Scientist: The target is a DUF910 domain-containing protein from Lactobacillaceae.

Target sequence: MKTLYDVQQLLKKFDIYVYVGKRLWDIEVMALELDHLHDAQVITHKEFIQAKLILNREHRVEEKNESRGSNLGKEINRN

Starting antibody Fv, with heavy (HC) and light (LC) chains each numbered sequentially: VH: EVQLQQSGPELEKPGASVKISCKASGYDFTMFLMNWVKQSNGKSLEWIGNIYPGRGFTSYNQKFKGRATLTVDKSSSTAYMQLKSLTSEDSAVYYCARQRLVTGALDYWGQGTTLTVSS VL: DIQMTQSPASLSASVGETVTITCRASKNIANFLAWYQQKQGKSPQLLVYNANRLAEGVPSRFSGSGSGTQFSLKINSLQPEDFGSYYCQHGDSVTPTFGGGTKLEIK

This is the structural model for those sequences.
């Protein structure tokens, strides 16, 4: 499991489709759904960690992209 | 500026219920989890539960399930925690805290609400 | 559920010293660990997220390290304002769990 698409396919196996309307928000809701699947014990801890790391990476990339897209003002640094 | 403003101190009797509010400002209230955390005697932090205002999802610590109820009012960006059947063990400081979804970090905290339950 | 074991429970140190607080997870949590500082009479404040990333406005004398199950918070050149309690937390949106805390007293 290496890409955001792979995480989407994992969620699809459980009939979970995340389309909030903005890529950053889609990643965030995917993380919430993934946490629920892990808590319900329907995915392994290994699958969970792999998918969470992908979402974390993609979230950071998307935060940088949105900061550049709003570069008429200062970059927004989120914790 | 992100701010979480909690309601004031509460004094209650055993068996009563209390409802604590947390008004959020400076961010999109629907895009972050709102958590509630109990702190007894200024020491241990104990997670009560959270709510995702955008979809209304809730999760509860099993210890509080059935006694705690988390709700939101999206129009006023306010989260609420109701706690029923109070005992002296519920005397504590209660915090609301905003949680980032991917990292899980609690990046902004309310000032705390002191609850005193006296017999 | 994932348990967080934090040590030491209390620690005394002098201004200018370097201290280290540790946190152990019962399962691999990758880098999904946060650290909080709570000064006396105040609410907790985020210091570190994702194990090693400083929150906005946190002085560079703080540093986080670790991954998997073992994590540390290091405070270089301790200042009087660093007095207080420190907590680790597993960053899970369904069942976040806290370490037991470390009370740091400045001599």

Colleague: All structures here are predicted, and the binding outcomes are computed from them rather than measured.

Scientist: What does LC F32P/S93H/T95D do? LC F32 packs against target K52, L53 and N56, LC S93 hydrogen-bonds to target D35, and LC T95 grazes target D39.

Colleague: The predicted effect is strongly negative, and the complex cannot be modelled with confidence. Losing an aromatic contact while placing an acid near target D39 could be responsible, but the edits cannot be separated.

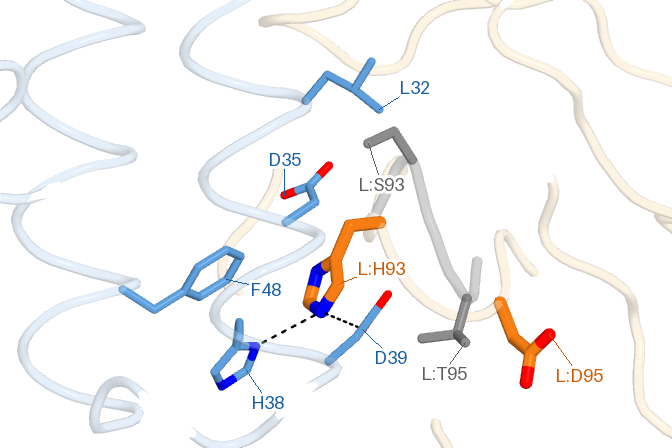
LC S93H and T95D near target D35, H38 and D39, with old side chains gray, new ones orange and target residues blue. In every panel, a dashed line is a polar contact in that particular model; the text follows the consensus of the predictions, so the two can differ.

Scientist: And HC Y52G/R55S/S59A? In CDR-H2, Y52 rests on target L32, R55 forms a salt bridge with target E33, and S59 brushes target H36.

Colleague: This mutant has a strongly negative predicted effect. None of the smaller residues holds a contact, the pose shifts, and contacts with target K52 and H36 disappear elsewhere. The loop probably needs some bulk to reach the helix.

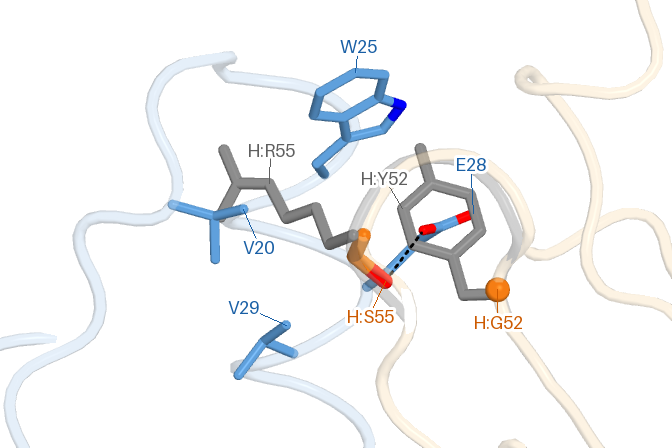
HC R55S and Y52G near target W25, E28 and V29, with the old binder overlaid on the new pose.

Scientist: What about HC D28T/Y52F/R55Y? HC D28 only skims target W25, while the other two contact target L32 and E33.

Colleague: The predicted effect is positive, making this the current lead. HC T28 packs against target W25, HC F52 keeps target L32, and HC Y55 trades the salt bridge for packing on target V29. HC Y27 also meets target N79, and CDR-H3 gains backbone hydrogen bonds with target E28 while losing one with K52. Better nonpolar coverage may explain it, though no single edit can take the credit.

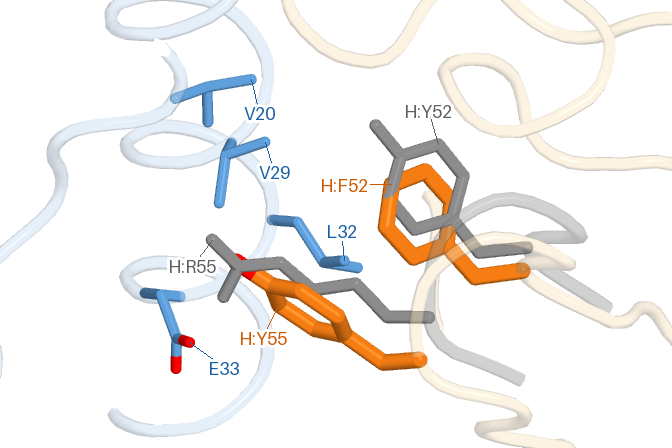
HC R55Y and Y52F beside target V29, L32 and E33.

Scientist: HC L101, in CDR-H3, packs against target E28 and L32 and makes a backbone hydrogen bond with E28. How does HC L101I fare?

Colleague: Its predicted effect is positive, and it becomes the current lead. Isoleucine keeps those contacts, adds packing on target A31 and makes a backbone hydrogen bond with target K52. Branching closer to the backbone seems to fit this hydrophobic patch better.

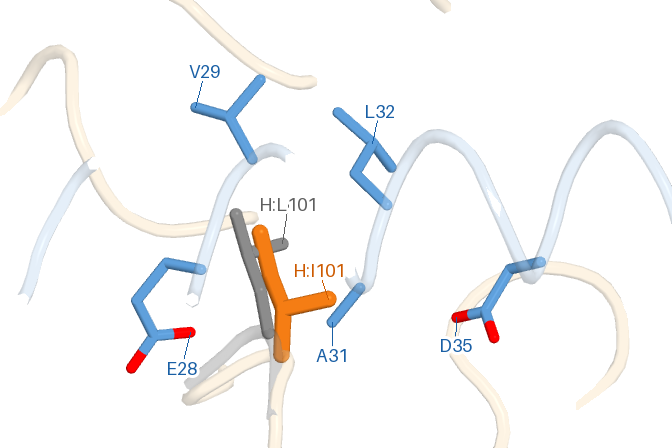
HC L101I against target E28, A31 and L32.

Scientist: Take HC F52Y/HC Y55L/LC R53M. The HC rings touch target L32 and V29, and LC R53 lies against target R60, a like charge.

Colleague: Here the predicted effect is negative. HC Y52 still reaches target L32, but neither HC L55 nor LC M53 keeps a contact, and HC Y27 and T28 lose their hold on target N79. Lost packing may outweigh any relief from repulsion.

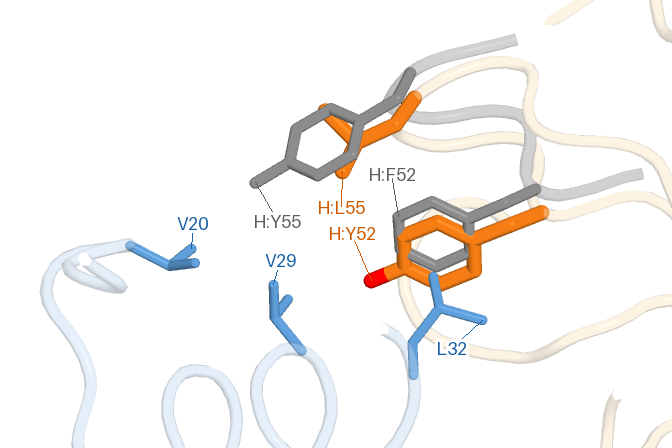
HC F52Y and Y55L near target V20, V29 and L32.

Scientist: How about HC M31V/R98N/I101R? HC M31 covers target V20 and W25, HC R98 hydrogen-bonds to target N79, and HC I101 sits against target E28, A31 and L32.

Colleague: The predicted effect is strongly negative. HC V31 keeps only target W25, HC N98 has no steady partner, and HC R101 retains just the backbone bond with target E28. HC F32 gains target E28, but CDR-H1 contacts with N79 are lost. A charge probably suits the hydrophobic patch poorly, although all three edits remove contacts.

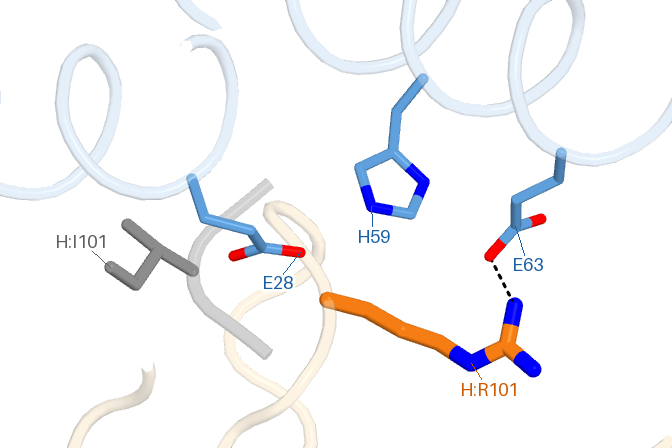
HC I101R near target E28, H59 and E63, with the old binder overlaid on the new pose.

Scientist: HC R100 forms a salt bridge with target E28, packs against H59 and hydrogen-bonds to the backbone of R78. What happens with HC R100S?

Colleague: That edit alone has a strongly negative predicted effect. Serine hardly reaches target E28, and HC Y27 and T28 let go of target N79. Arginine's length and charge appear to link the target's helices to its C-terminal end.

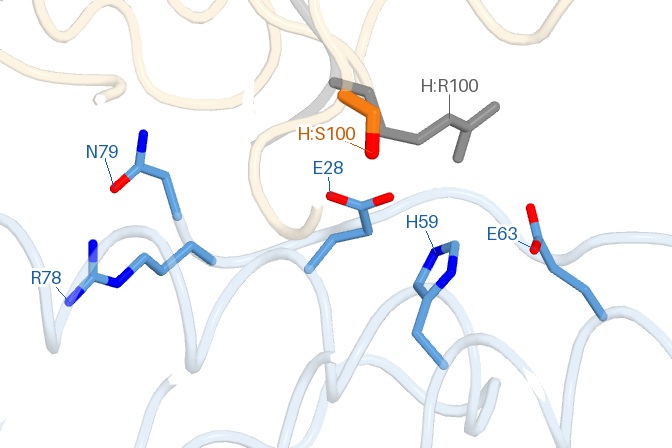
HC R100S among target E28, H59, R78 and N79.

Scientist: And HC Y27Q/LC F32W/LC S93H? The old residues contact target N79, the K52/L53/N56 patch and D35, respectively.

Colleague: The predicted effect is strongly negative, with no reliable pose to inspect. Like the first mutant, this one changes both LC F32 and LC S93, so either may be sensitive, and the HC edit could contribute too.

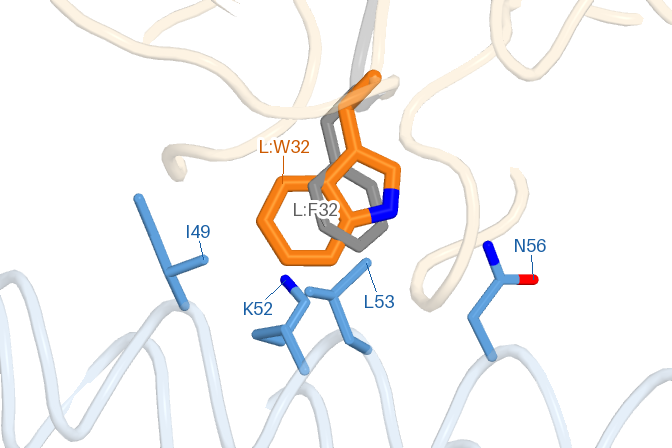
LC F32W beside target I49, K52, L53 and N56.

Scientist: What if only HC Y27, which packs against target N79, changes, as HC Y27K?

Colleague: The predicted effect is negative. Lysine finds no lasting contact, and neighboring HC T28 loses both its packing on target W25 and its hydrogen bonds to the N79 backbone. The ring probably helps seat this stretch of CDR-H1.

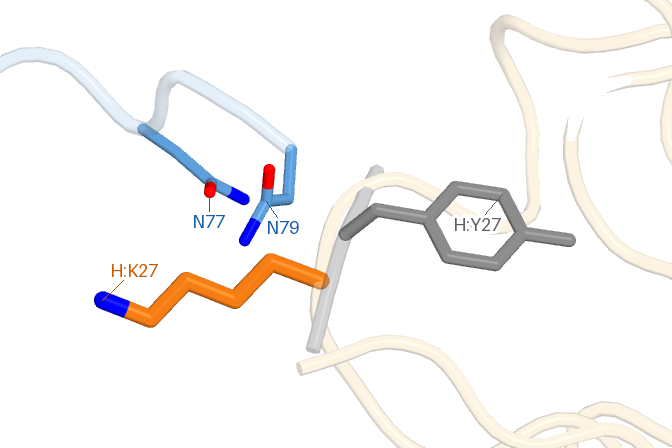
HC Y27K near target N77 and N79.

Scientist: HC Y55 lies on target V29. Does HC Y55F change anything?

Colleague: The predicted effect is neutral, so the current lead stays. Phenylalanine packs against V29 too, suggesting that the hydroxyl adds little.

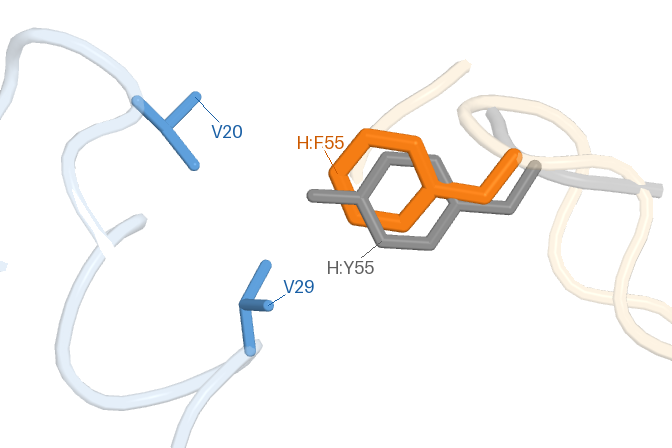
HC Y55F beside target V20 and V29.

Scientist: What about HC R100G, at the arginine touching target E28, H59 and R78?

Colleague: For this mutant the predicted effect is strongly negative. Glycine makes no stable contact, and CDR-H1 again loses contacts with target N79. Together with serine, it suggests that a small residue cannot replace arginine's reach and charge.

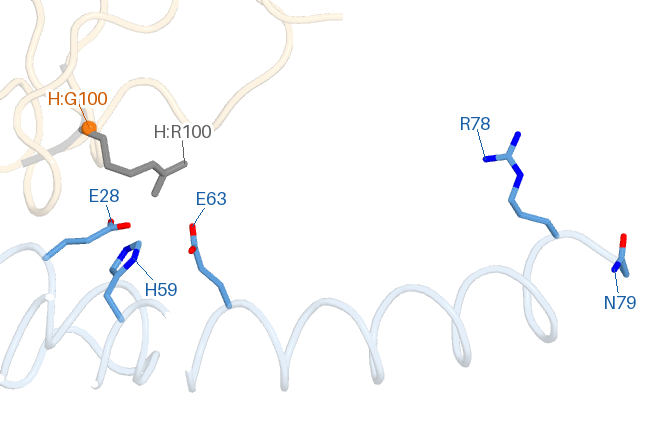
HC R100G among target E28, H59, R78 and N79.

Scientist: LC D92, in CDR-L3, sits close to a like charge, target D35. What does LC D92E do?

Colleague: The predicted effect is positive, giving a new current lead. Glutamate hydrogen-bonds to target H45, packs against H45, F48 and I49, and makes a backbone hydrogen bond with K52, as does LC G91. HC F32 gains target W25 and HC R100 bonds to target H59, while HC T28, HC L33 and LC S93 each lose a contact. The charge is unchanged, so the extra methylene probably lets the acid escape target D35 and reach a better partner.

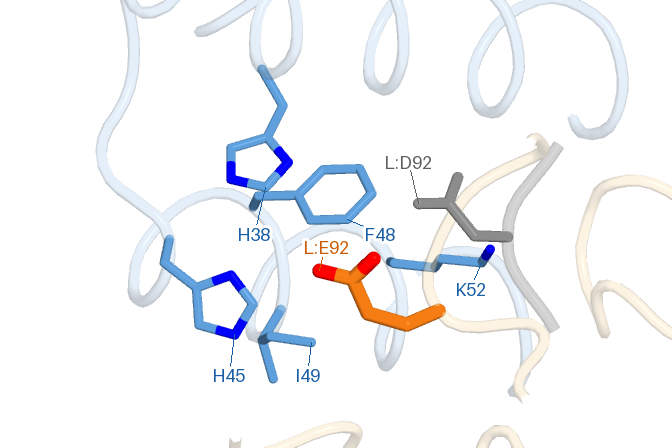
LC D92E near target H45, F48, I49 and K52, with the old binder overlaid on the new pose.

Scientist: HC F57 packs against target L32 and H36. How does HC F57L compare?

Colleague: It is neutral in predicted effect and is not kept. Leucine loses those contacts, but HC Y55 leaves target V29 to pack against L32 and hydrogen-bond to E33, which may compensate.

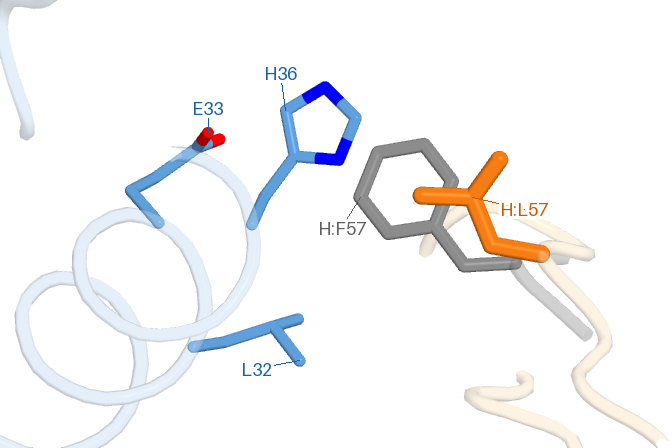
HC F57L near target L32, E33 and H36.

Scientist: HC G54 has no steady contact with the target. What about HC G54Y?

Colleague: The predicted effect is negligible, and the current lead stands. Tyrosine reaches target V20, while HC F52 takes over target V29 from HC Y55. The added packing apparently brings no net benefit.

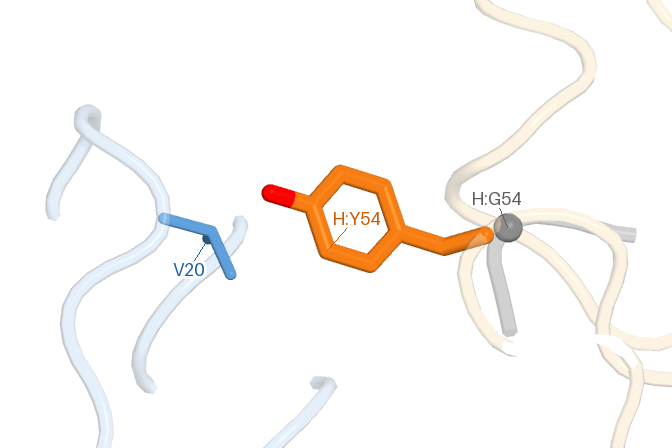
HC G54Y beside target V20.

Scientist: And LC N31I, where the asparagine just brushes target L53?

Colleague: Again the predicted effect is neutral, so the asparagine stays. Isoleucine does pack against L53, but LC A30 and F32 already cover that leucine, perhaps leaving little to gain.

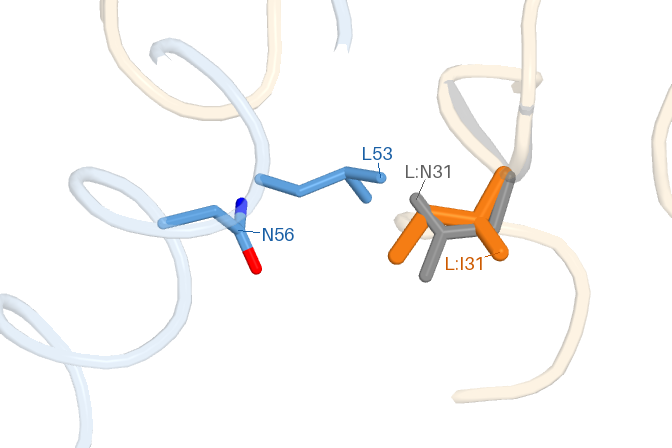
LC N31I near target L53 and N56.

Scientist: HC G56 makes no lasting contact either. What does HC G56D do?

Colleague: Its predicted effect is negligible, leaving the current lead in place. Aspartate also stays clear of the target, which probably explains the tolerance. Elsewhere, HC T28 replaces HC F32 against target W25.

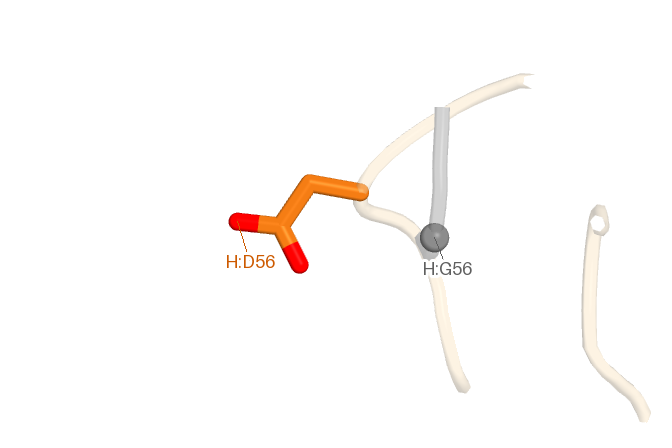
HC G56D, with no target residue close enough to be drawn.

Scientist: LC V94 packs against target D35 and makes a backbone hydrogen bond with it. How does LC V94W fare?

Colleague: The predicted effect is negative. Tryptophan keeps both interactions and adds target L32 and H36, and HC Y55 also gains L32. These contacts don't explain the decline, though the large ring may crowd the site.

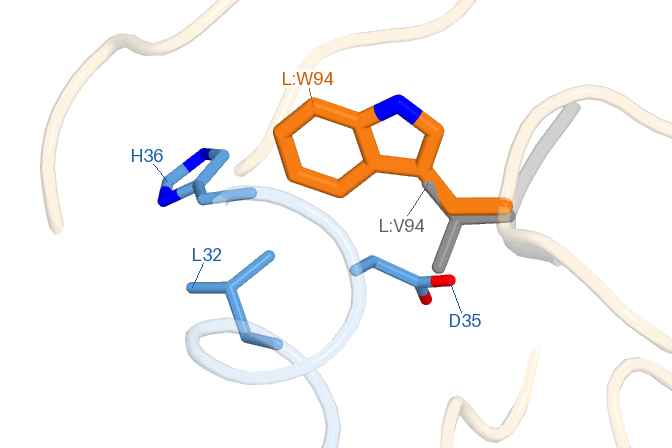
LC V94W against target L32, D35 and H36.

Scientist: What about HC R98N by itself, changing the arginine that hydrogen-bonds to target N79?

Colleague: On its own it has a negative predicted effect. Asparagine loses that bond, and HC Y27 and T28 lose N79 too, despite HC T28 gaining target W25 and HC R100 pairing with target E63. The longer arginine probably helps hold the target's tail. This edit may account for part of the larger decline with HC M31V/R98N/I101R.

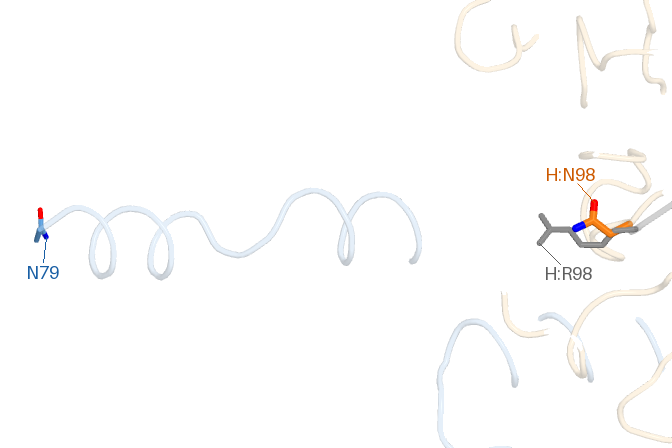
HC R98N near target N79.

Scientist: Which design comes out best overall?

Colleague: The one carrying HC D28T/Y52F/R55Y/L101I and LC D92E. Its modelled interface is confident, and its predicted binding is far better than the starting design's.

Final sequences: VH: EVQLQQSGPELEKPGASVKISCKASGYTFTMFLMNWVKQSNGKSLEWIGNIFPGYGFTSYNQKFKGRATLTVDKSSSTAYMQLKSLTSEDSAVYYCARQRIVTGALDYWGQGTTLTVSS VL: DIQMTQSPASLSASVGETVTITCRASKNIANFLAWYQQKQGKSPQLLVYNANRLAEGVPSRFSGSGSGTQFSLKINSLQPEDFGSYYCQHGESVTPTFGGGTKLEIK

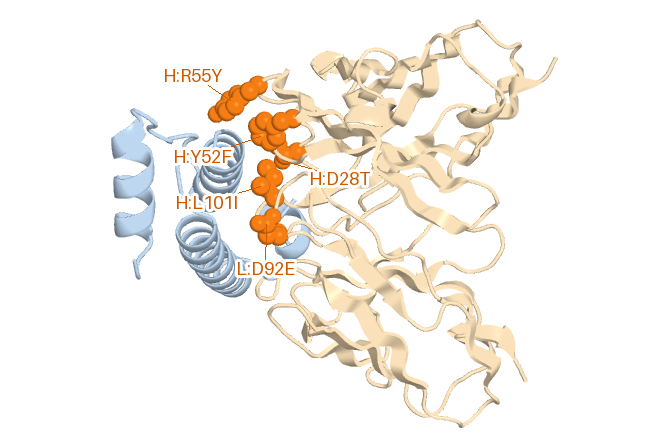
The whole final complex, with the target pale blue, the binder pale orange and side chains that differ from the start as orange spheres.

Scientist: So what does this target want from a binder?

Colleague: The predictions favor a long, positive side chain at HC 100, where arginine spans target E28, H59 and R78, and isoleucine at HC 101 against target A31 and L32. They favor holding target N79 with arginine at HC 98 and tyrosine at HC 27, alongside the hydrogen bonds from HC T28. On the light chain, glutamate at LC 92 is preferred to aspartate, reaching target H45, F48 and I49.

Aromatic rings at HC 52 and 55 appear to suit target L32 and V29, with either tyrosine or phenylalanine serving at HC 55. LC F32 and S93 are sensible to keep, although the evidence for them comes only from combined edits. HC 54, 56 and 57 and LC 31 each tolerate the substitution tried without predicted gain.

The predictions argue against shortening either CDR-H3 arginine, stripping bulk from several CDR-H2 positions at once, lysine at HC 27 and tryptophan at LC 94. They favor side chains that fit the site and preserve their neighbors' contacts over those that simply touch more of the target.